# An antibody Fv against YedF: reading the interface swap by swap

The binder covers a patch of helix, strand and loop on YedF, a sulfurtransferase-like selenium metabolism protein from Proteinivoraceae. On this surface, a short helix leads into an acidic loop, followed by a strand and the start of another helix.

Target sequence, possibly one domain of the protein: MKTIDNSNLACPQPVINTKKAIEQGLPVISIVDNEIAKENVLKLCNKMGVEAKVDIKSSKFEIFISGVRGIVDHKVSDLEGVYLITSKVMGKGDDKLGEALMKAFIYTLSQREQAPRKIMLLNSGVFLAAENSQVISQLEEMKGKGTDITSCGTCLDFYQLEDKLAVGSVTNMYDIVENLATEKVITI

Starting antibody Fv: VH: QVQLVQSGAEVKKPGSSVKVSCKASGYTFTNFAISWVRQAPGQGLEYLGYIDVKDGSTNYNEKFKGRVTITADKSTSTAYMELSSLRSEDTAVYYCARSLGIDLLGPSLSVWGQGTMVTVSS VL: DVVMTQSPLSLPVTLGQPASISCRSSQSLLNEFGWTGLNWFQQRPGQSPRRLIYKVSTRDSGVPDRFSGSGSGTDFTLKISRVEAEDVGVYYCMQNLHWPPTFGQGTKLEIK

Predicted starting complex, target first:
Amino acid sequence: MKTIDNSNLACPQPVINTKKAIEQGLPVISIVDNEIAKENVLKLCNKMGVEAKVDIKSSKFEIFISGVRGIVDHKVSDLEGVYLITSKVMGKGDDKLGEALMKAFIYTLSQREQAPRKIMLLNSGVFLAAENSQVISQLEEMKGKGTDITSCGTCLDFYQLEDKLAVGSVTNMYDIVENLATEKVITI
Amino acid sequence: QVQLVQSGAEVKKPGSSVKVSCKASGYTFTNFAISWVRQAPGQGLEYLGYIDVKDGSTNYNEKFKGRVTITADKSTSTAYMELSSLRSEDTAVYYCARSLGIDLLGPSLSVWGQGTMVTVSS
Amino acid sequence: DVVMTQSPLSLPVTLGQPASISCRSSQSLLNEFGWTGLNWFQQRPGQSPRRLIYKVSTRDSGVPDRFSGSGSGTDFTLKISRVEAEDVGVYYCMQNLHWPPTFGQGTKLEIK
């Protein structure tokens, strides 16, 4: 049994190290010192189809990873697609048309049977999740179905939206790049 | 609205420790970093360190490394600063302050708590 | 650590007149992505600091437009176009590009 100490490591290193250890053989214990790293390792385990149990010891999370699951049976499996939305308007051309197209896109996406797994908002796209956005209710609906909605922190700061984010959480460039490098990302 | 409310004044003996709390309200606690800054009586401002509440990572001013510990409790939306091995020159008002994003620049301290007076005397 | 030097340290001003505060850093505050890490804070008597301006010239919400920031590289200025009684207090510049963040000594603005 292999134990990997991922304490004091920044994202994405705990996930990378844990994935490598799983590929070398189970069982594996992965130790992380924060809840975000714990959640990311658990997401990895779910994606790889392996069982994981979390034990909290000495202010750290010990994640015991064993066996292959036959069937993934929690709600994450009902979500499909990872989206990067780079602007508050859809397409190049007339801005009024682009705003209408983006509203239609978000509405249509929210009505799909399978909600997105993740929506990453970048540059002026962060306005879609900010106060006074016309699509707040659609984003809230998708969040309620389990969609992970995130906005670029640097972009929020640039547009002076620090206290005006209405839906979702703040992300950074490391998370965005990790998704672009490891997922099939649909860019809008 | 957005608030950072700190614990009350403390009087401490040299060599002891103090732990100051900073309760956040009116915003999503995990979206921001919390910094700690102090101000000795009649003096300027001195930066201690921060915690990124989302991932729990910390960074400390080397002047205080080994004596300062910054933590956060997501369930109570509260950050803490503990300073150990107190000396008389640690007498100061201690502030918590919040910052969005640390990607391109460091903490910018957009919202401040009311401050906590810590007096170290024998 | 980056040294932040403010001038003047004491600034008596006649009500309604302009005021100008200089801040100089020992190193450039411009990063490789074109962002400049210079911020201004106001501390009114008996109060905690309040951020006025970040990234050199971006005014925080609720800060009157009589406050403006300018500068580049190592030299920065906070201007108040017409000083009001409520502007009394100590003003600090702060750099947040180089670790650790560091503050200027403060400039005490008083009405004379």

Residues are numbered sequentially along each chain, not by an antibody scheme, and the binder's are marked heavy or light. Each variant is made from, and compared with, the best design so far, called the parent. All structures and binding effects here are computed estimates that only experiments could confirm.

## The helical face and the acidic loop

How does leucine in place of heavy Asp103 affect binding?

Prediction: Negatively. This CDR-H3 aspartate hydrogen-bonds to target Thr154 and rests against target Asn172. Leucine's side chain cannot form a hydrogen bond, a likely reason for the loss, although the variant has no reliable modelled pose.

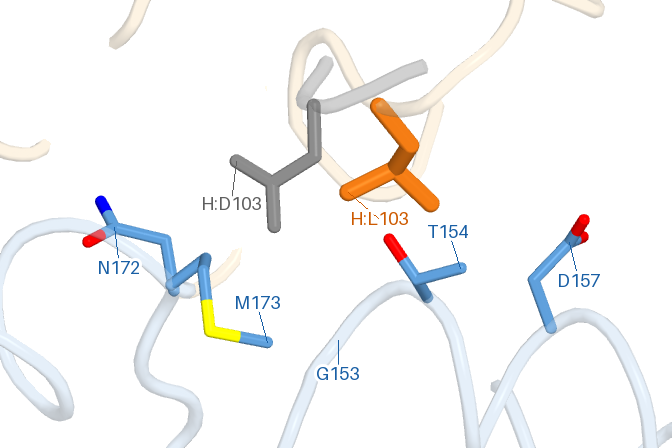
Leucine (orange) in place of heavy Asp103 (gray), with target residues including Thr154 and Asn172 in blue. Here and below, any dashes link polar atoms that lie close in one sampled model; the discussion ignores those that don't recur across predictions.

Can the variant with arginine in place of heavy Phe32 out-bind the parent?

Prediction: No, it falls far short. The CDR-H1 phenylalanine lies against target Glu162. Arginine might seem a natural partner for glutamate, but its placement is uncertain. The site may need the ring's flat packing surface more than another positive charge.

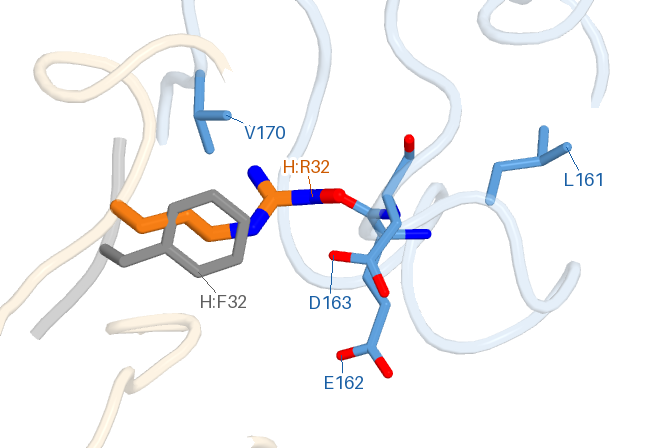
Arginine in place of heavy Phe32, with target Leu161, Glu162, Asp163 and Val170.

True or false: asparagine in place of heavy Asp103 makes the antibody a weaker binder?

Prediction: True, it becomes weaker. Asparagine keeps aspartate's size but loses its charge and trades an acceptor oxygen for a donor group. That could impair the bond to target Thr154, though no dependable structure confirms it.

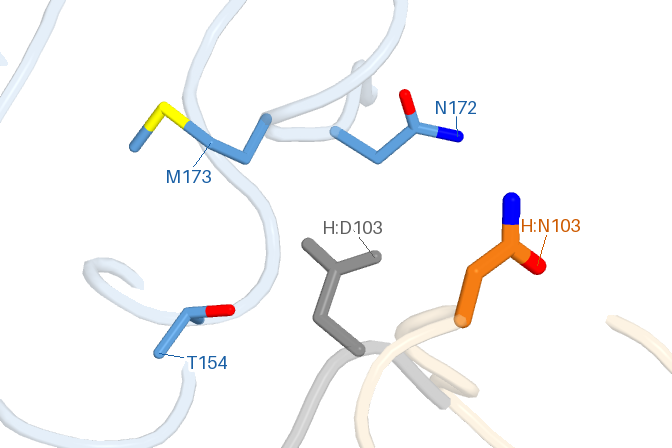
Asparagine in place of heavy Asp103, with target Thr154, Asn172 and Met173.

Does alanine in place of heavy Arg98 weaken or strengthen the association?

Prediction: It weakens it greatly. From the base of CDR-H3, the arginine forms salt bridges with target Glu162 and Asp163. The variant's pose is unresolved, but a methyl group has neither the reach nor the charge to engage this acidic loop.

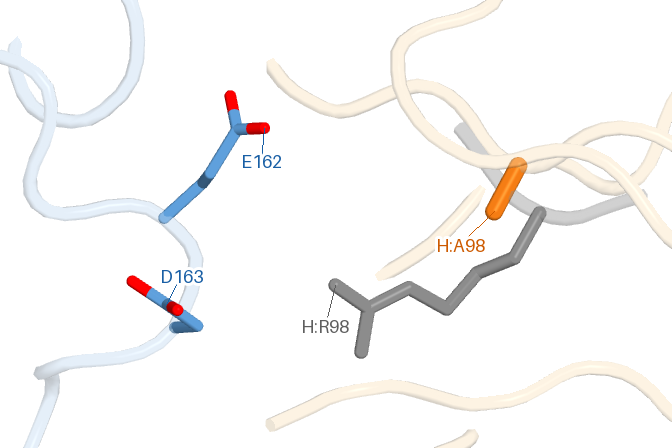
Alanine in place of heavy Arg98, with target Glu162 and Asp163.

How does valine in place of heavy Asp103 change binding?

Prediction: It erodes binding. Valine's branched hydrocarbon offers target Thr154 no hydrogen-bond partner, and no trustworthy pose emerges. With leucine and asparagine also losing ground, the carboxylate itself appears to matter.

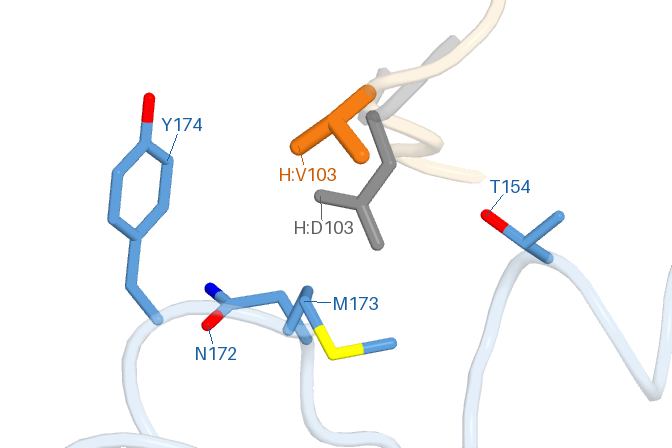
Valine in place of heavy Asp103, overlaid on the parent's pose, with target Thr154, Asn172 and Met173.

What is the effect of asparagine in place of heavy Arg98 on binding?

Prediction: Strongly negative. Asparagine is polar, but short and neutral, so it cannot reproduce the salt bridges to target Glu162 and Asp163. Its own contacts are uncertain, yet polarity alone seems insufficient here.

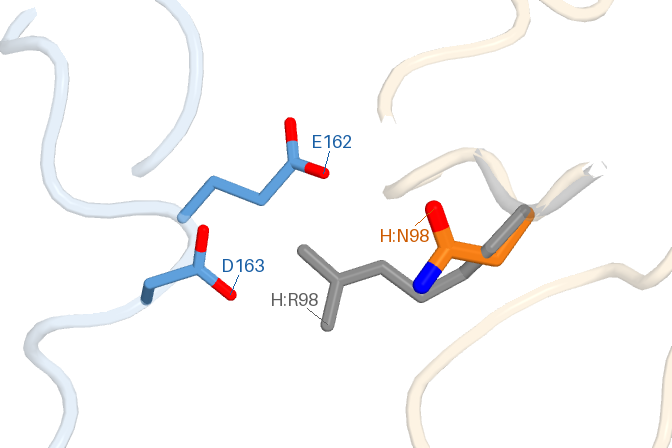
Asparagine in place of heavy Arg98, overlaid on the parent's pose, with target Glu162 and Asp163.

## CDR-H2 and the target strand

Can tryptophan in place of heavy Lys54 give tighter binding than the parent's?

Prediction: No, it falls well behind. The slender lysine donates a hydrogen bond to the backbone of target Val170. A bulky, rigid indole probably cannot reach the same spot, though the variant cannot be positioned with confidence.

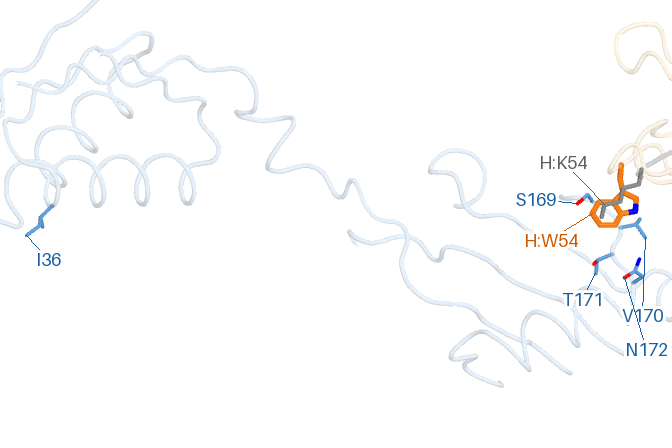
Tryptophan in place of heavy Lys54, with target Ile36, Ser169 and Val170.

## CDR-H3 against the short helix

True or false: phenylalanine in place of heavy Leu104 makes the antibody a weaker binder?

Prediction: False, it becomes much stronger. The leucine leans on target Thr154, whereas the phenylalanine makes no consistent contact with the target.

The gains appear next door. Heavy Ile102 now packs against target Thr154 and Asp157, and heavy Asp103 uses its backbone to hydrogen-bond to target Thr154 while giving up contact with target Asn172. The ring may therefore act indirectly, favoring a loop shape that fits the helix. This variant becomes the parent.

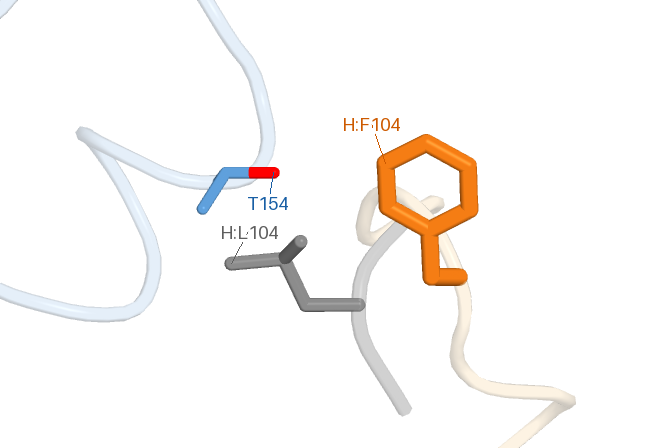
Phenylalanine in place of heavy Leu104, with target Thr154.

With heavy Phe104 present, does asparagine in place of heavy Asp103 weaken or strengthen the association?

Prediction: It weakens it sharply. In this parent, the aspartate bonds to target Thr154 through backbone and side chain, touches target Met173, and accepts a hydrogen bond from that methionine's backbone. A carboxylate suits the exposed amide groups at the start of a helix. This may explain why the swap costs more than before, although the variant's geometry is uncertain.

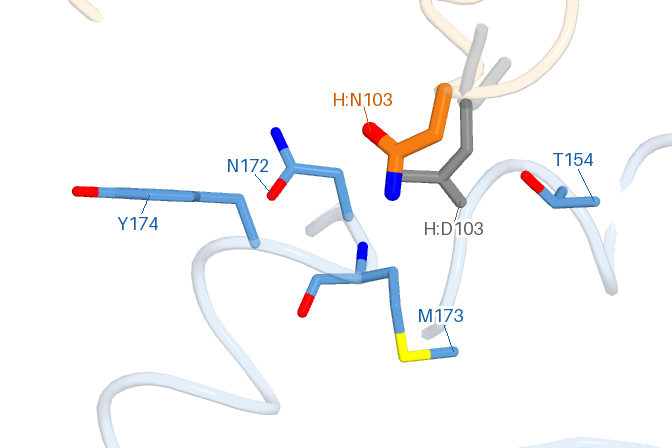
Asparagine in place of heavy Asp103, with target Thr154, Asn172, Met173 and Tyr174.

Briefly, how does tyrosine in place of heavy Leu100 change binding?

Prediction: It erodes binding severely. The leucine nestles among target Leu156, Asp157, Glu162 and Val170. The variant settles into no clear pose, plausibly because a long aromatic side chain overfills this space.

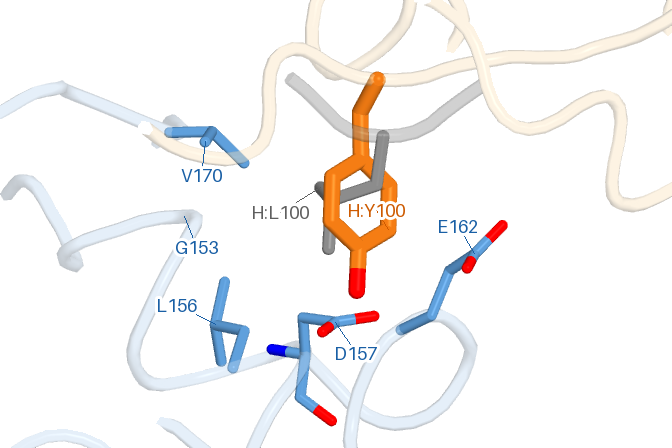
Tyrosine in place of heavy Leu100, overlaid on the parent's pose, with target Leu156, Asp157, Glu162 and Val170.

What is the effect of lysine in place of heavy Leu100 on binding?

Prediction: Very negative. Despite the nearby acids, lysine yields no convincing arrangement. It would bring a charge to where leucine meets the nonpolar target Leu156 and Val170. Together with tyrosine's result, this suggests a need for a compact hydrophobic side chain.

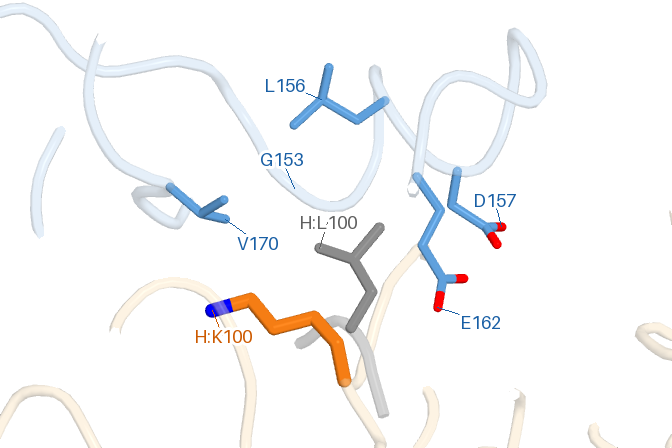
Lysine in place of heavy Leu100, overlaid on the parent's pose, with target Leu156, Asp157, Glu162 and Val170.

Can the variant with leucine in place of heavy Gly101 out-bind the parent?

Prediction: Yes, it can. The glycine only grazes target Gly153 and Thr154, and the leucine just brushes target Gly153, so the contacts do not explain the gain. Replacing a flexible glycine might steady the loop. This variant, carrying heavy Leu101 and Phe104, becomes the parent.

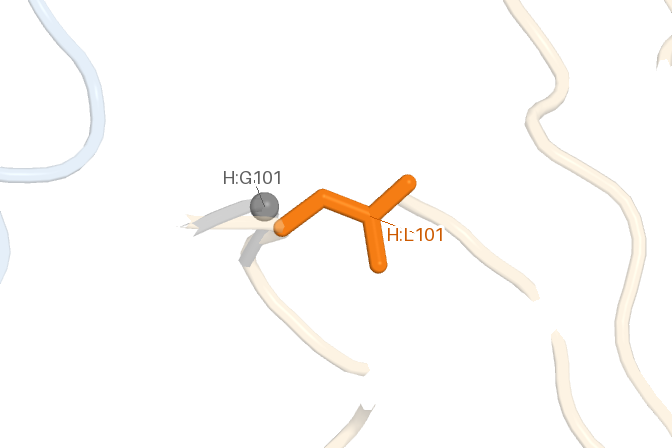
Leucine in place of heavy Gly101, with the earlier binder overlaid on the new pose and no target residue near enough to draw.

## The strand edge and the acidic surface

True or false: glycine in place of heavy Asn31 makes the antibody a weaker binder?

Prediction: True, it becomes much weaker. The CDR-H1 asparagine sits against target Ser169 and Val170 and hydrogen-bonds to the latter's backbone, while glycine hardly reaches that valine. Heavy Leu100 gains contact with target Gly153, and light Arg51 forms a salt bridge with target Glu162, but these apparently cannot replace the hold on the strand.

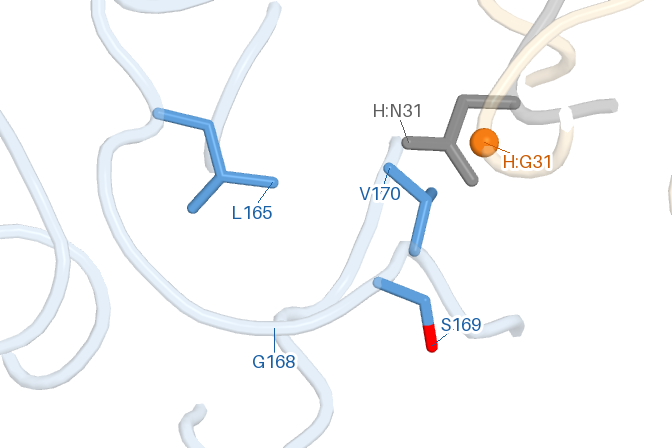
Glycine in place of heavy Asn31, with target Leu165, Gly168, Ser169 and Val170.

Does serine in place of heavy Arg98 weaken or strengthen the association?

Prediction: It weakens it greatly. Arginine lies along target Glu162 and pairs with its charge and that of target Asp163, whereas serine keeps no lasting contact. Light Arg51 picks up a salt bridge to target Glu162, and light Tyr54 bonds to the backbone of target Asp157, without making up the loss. As with alanine and asparagine, missing reach and charge are the likely cause.

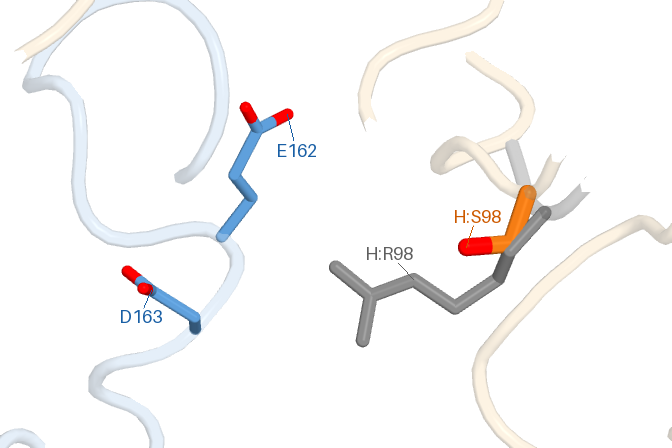
Serine in place of heavy Arg98, with target Glu162 and Asp163.

How does aspartate in place of heavy Ile102 change binding?

Prediction: It erodes binding. Isoleucine covers target Thr154 and Asp157. Aspartate still touches the threonine but puts a negative charge beside target Asp157, probably causing repulsion. The pose shifts: heavy Phe104 meets target Thr154, light Trp35 moves from target Thr154 to Phe158, and light Tyr54 bonds to the backbone of target Asp157.

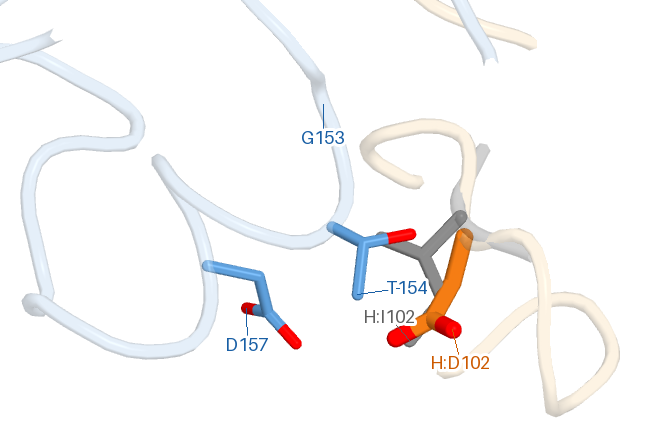
Aspartate in place of heavy Ile102, with target Gly153, Thr154 and Asp157.

## The whole interface

The best design carries leucine in place of heavy Gly101 and phenylalanine in place of heavy Leu104. It is predicted to bind far better than the start, and its interface is modelled with confidence.

Its sequence: VH: QVQLVQSGAEVKKPGSSVKVSCKASGYTFTNFAISWVRQAPGQGLEYLGYIDVKDGSTNYNEKFKGRVTITADKSTSTAYMELSSLRSEDTAVYYCARSLLIDFLGPSLSVWGQGTMVTVSS VL: DVVMTQSPLSLPVTLGQPASISCRSSQSLLNEFGWTGLNWFQQRPGQSPRRLIYKVSTRDSGVPDRFSGSGSGTDFTLKISRVEAEDVGVYYCMQNLHWPPTFGQGTKLEIK

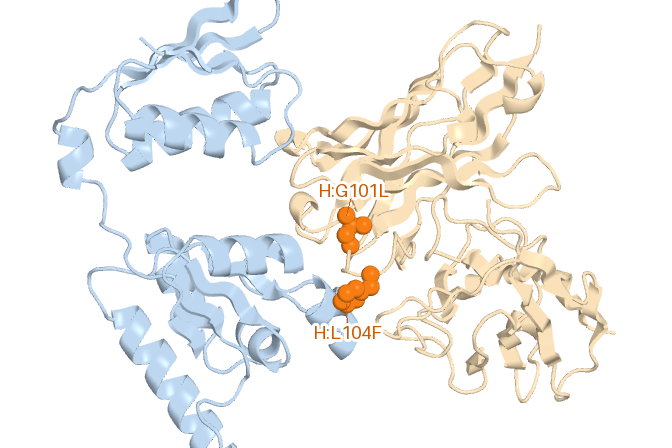
The whole complex, with the target pale blue, the binder pale orange, and heavy Leu101 and Phe104 as orange spheres.

The predictions favor a long, positive side chain at heavy 98 for the target's acidic loop, with an aromatic ring at heavy 32 alongside. They favor a carboxylate at heavy 103 for target Thr154 and Met173, and compact hydrophobic residues at heavy 100 and 102. Along the strand, they favor hydrogen-bond donors that reach the backbone of target Val170, as heavy Asn31 and Lys54 do. Heavy Leu101 and Phe104 help with little direct contact, perhaps by shaping CDR-H3.

Other modelled contacts remain untested by any swap. Heavy Ser110 bonds to target Glu162, light Trp35 rests on target Thr154, light Lys55 pairs with target Asp157, and light Thr58 and Arg59 meet target Gln160.

The predictions disfavor shortening heavy Arg98 or Asn31, neutralizing heavy Asp103, putting large rings at heavy 54 or 100, and placing an acid at heavy 102. Even on this acidic surface, they argue against trading the packing of heavy Phe32 or Leu100 for a positive charge.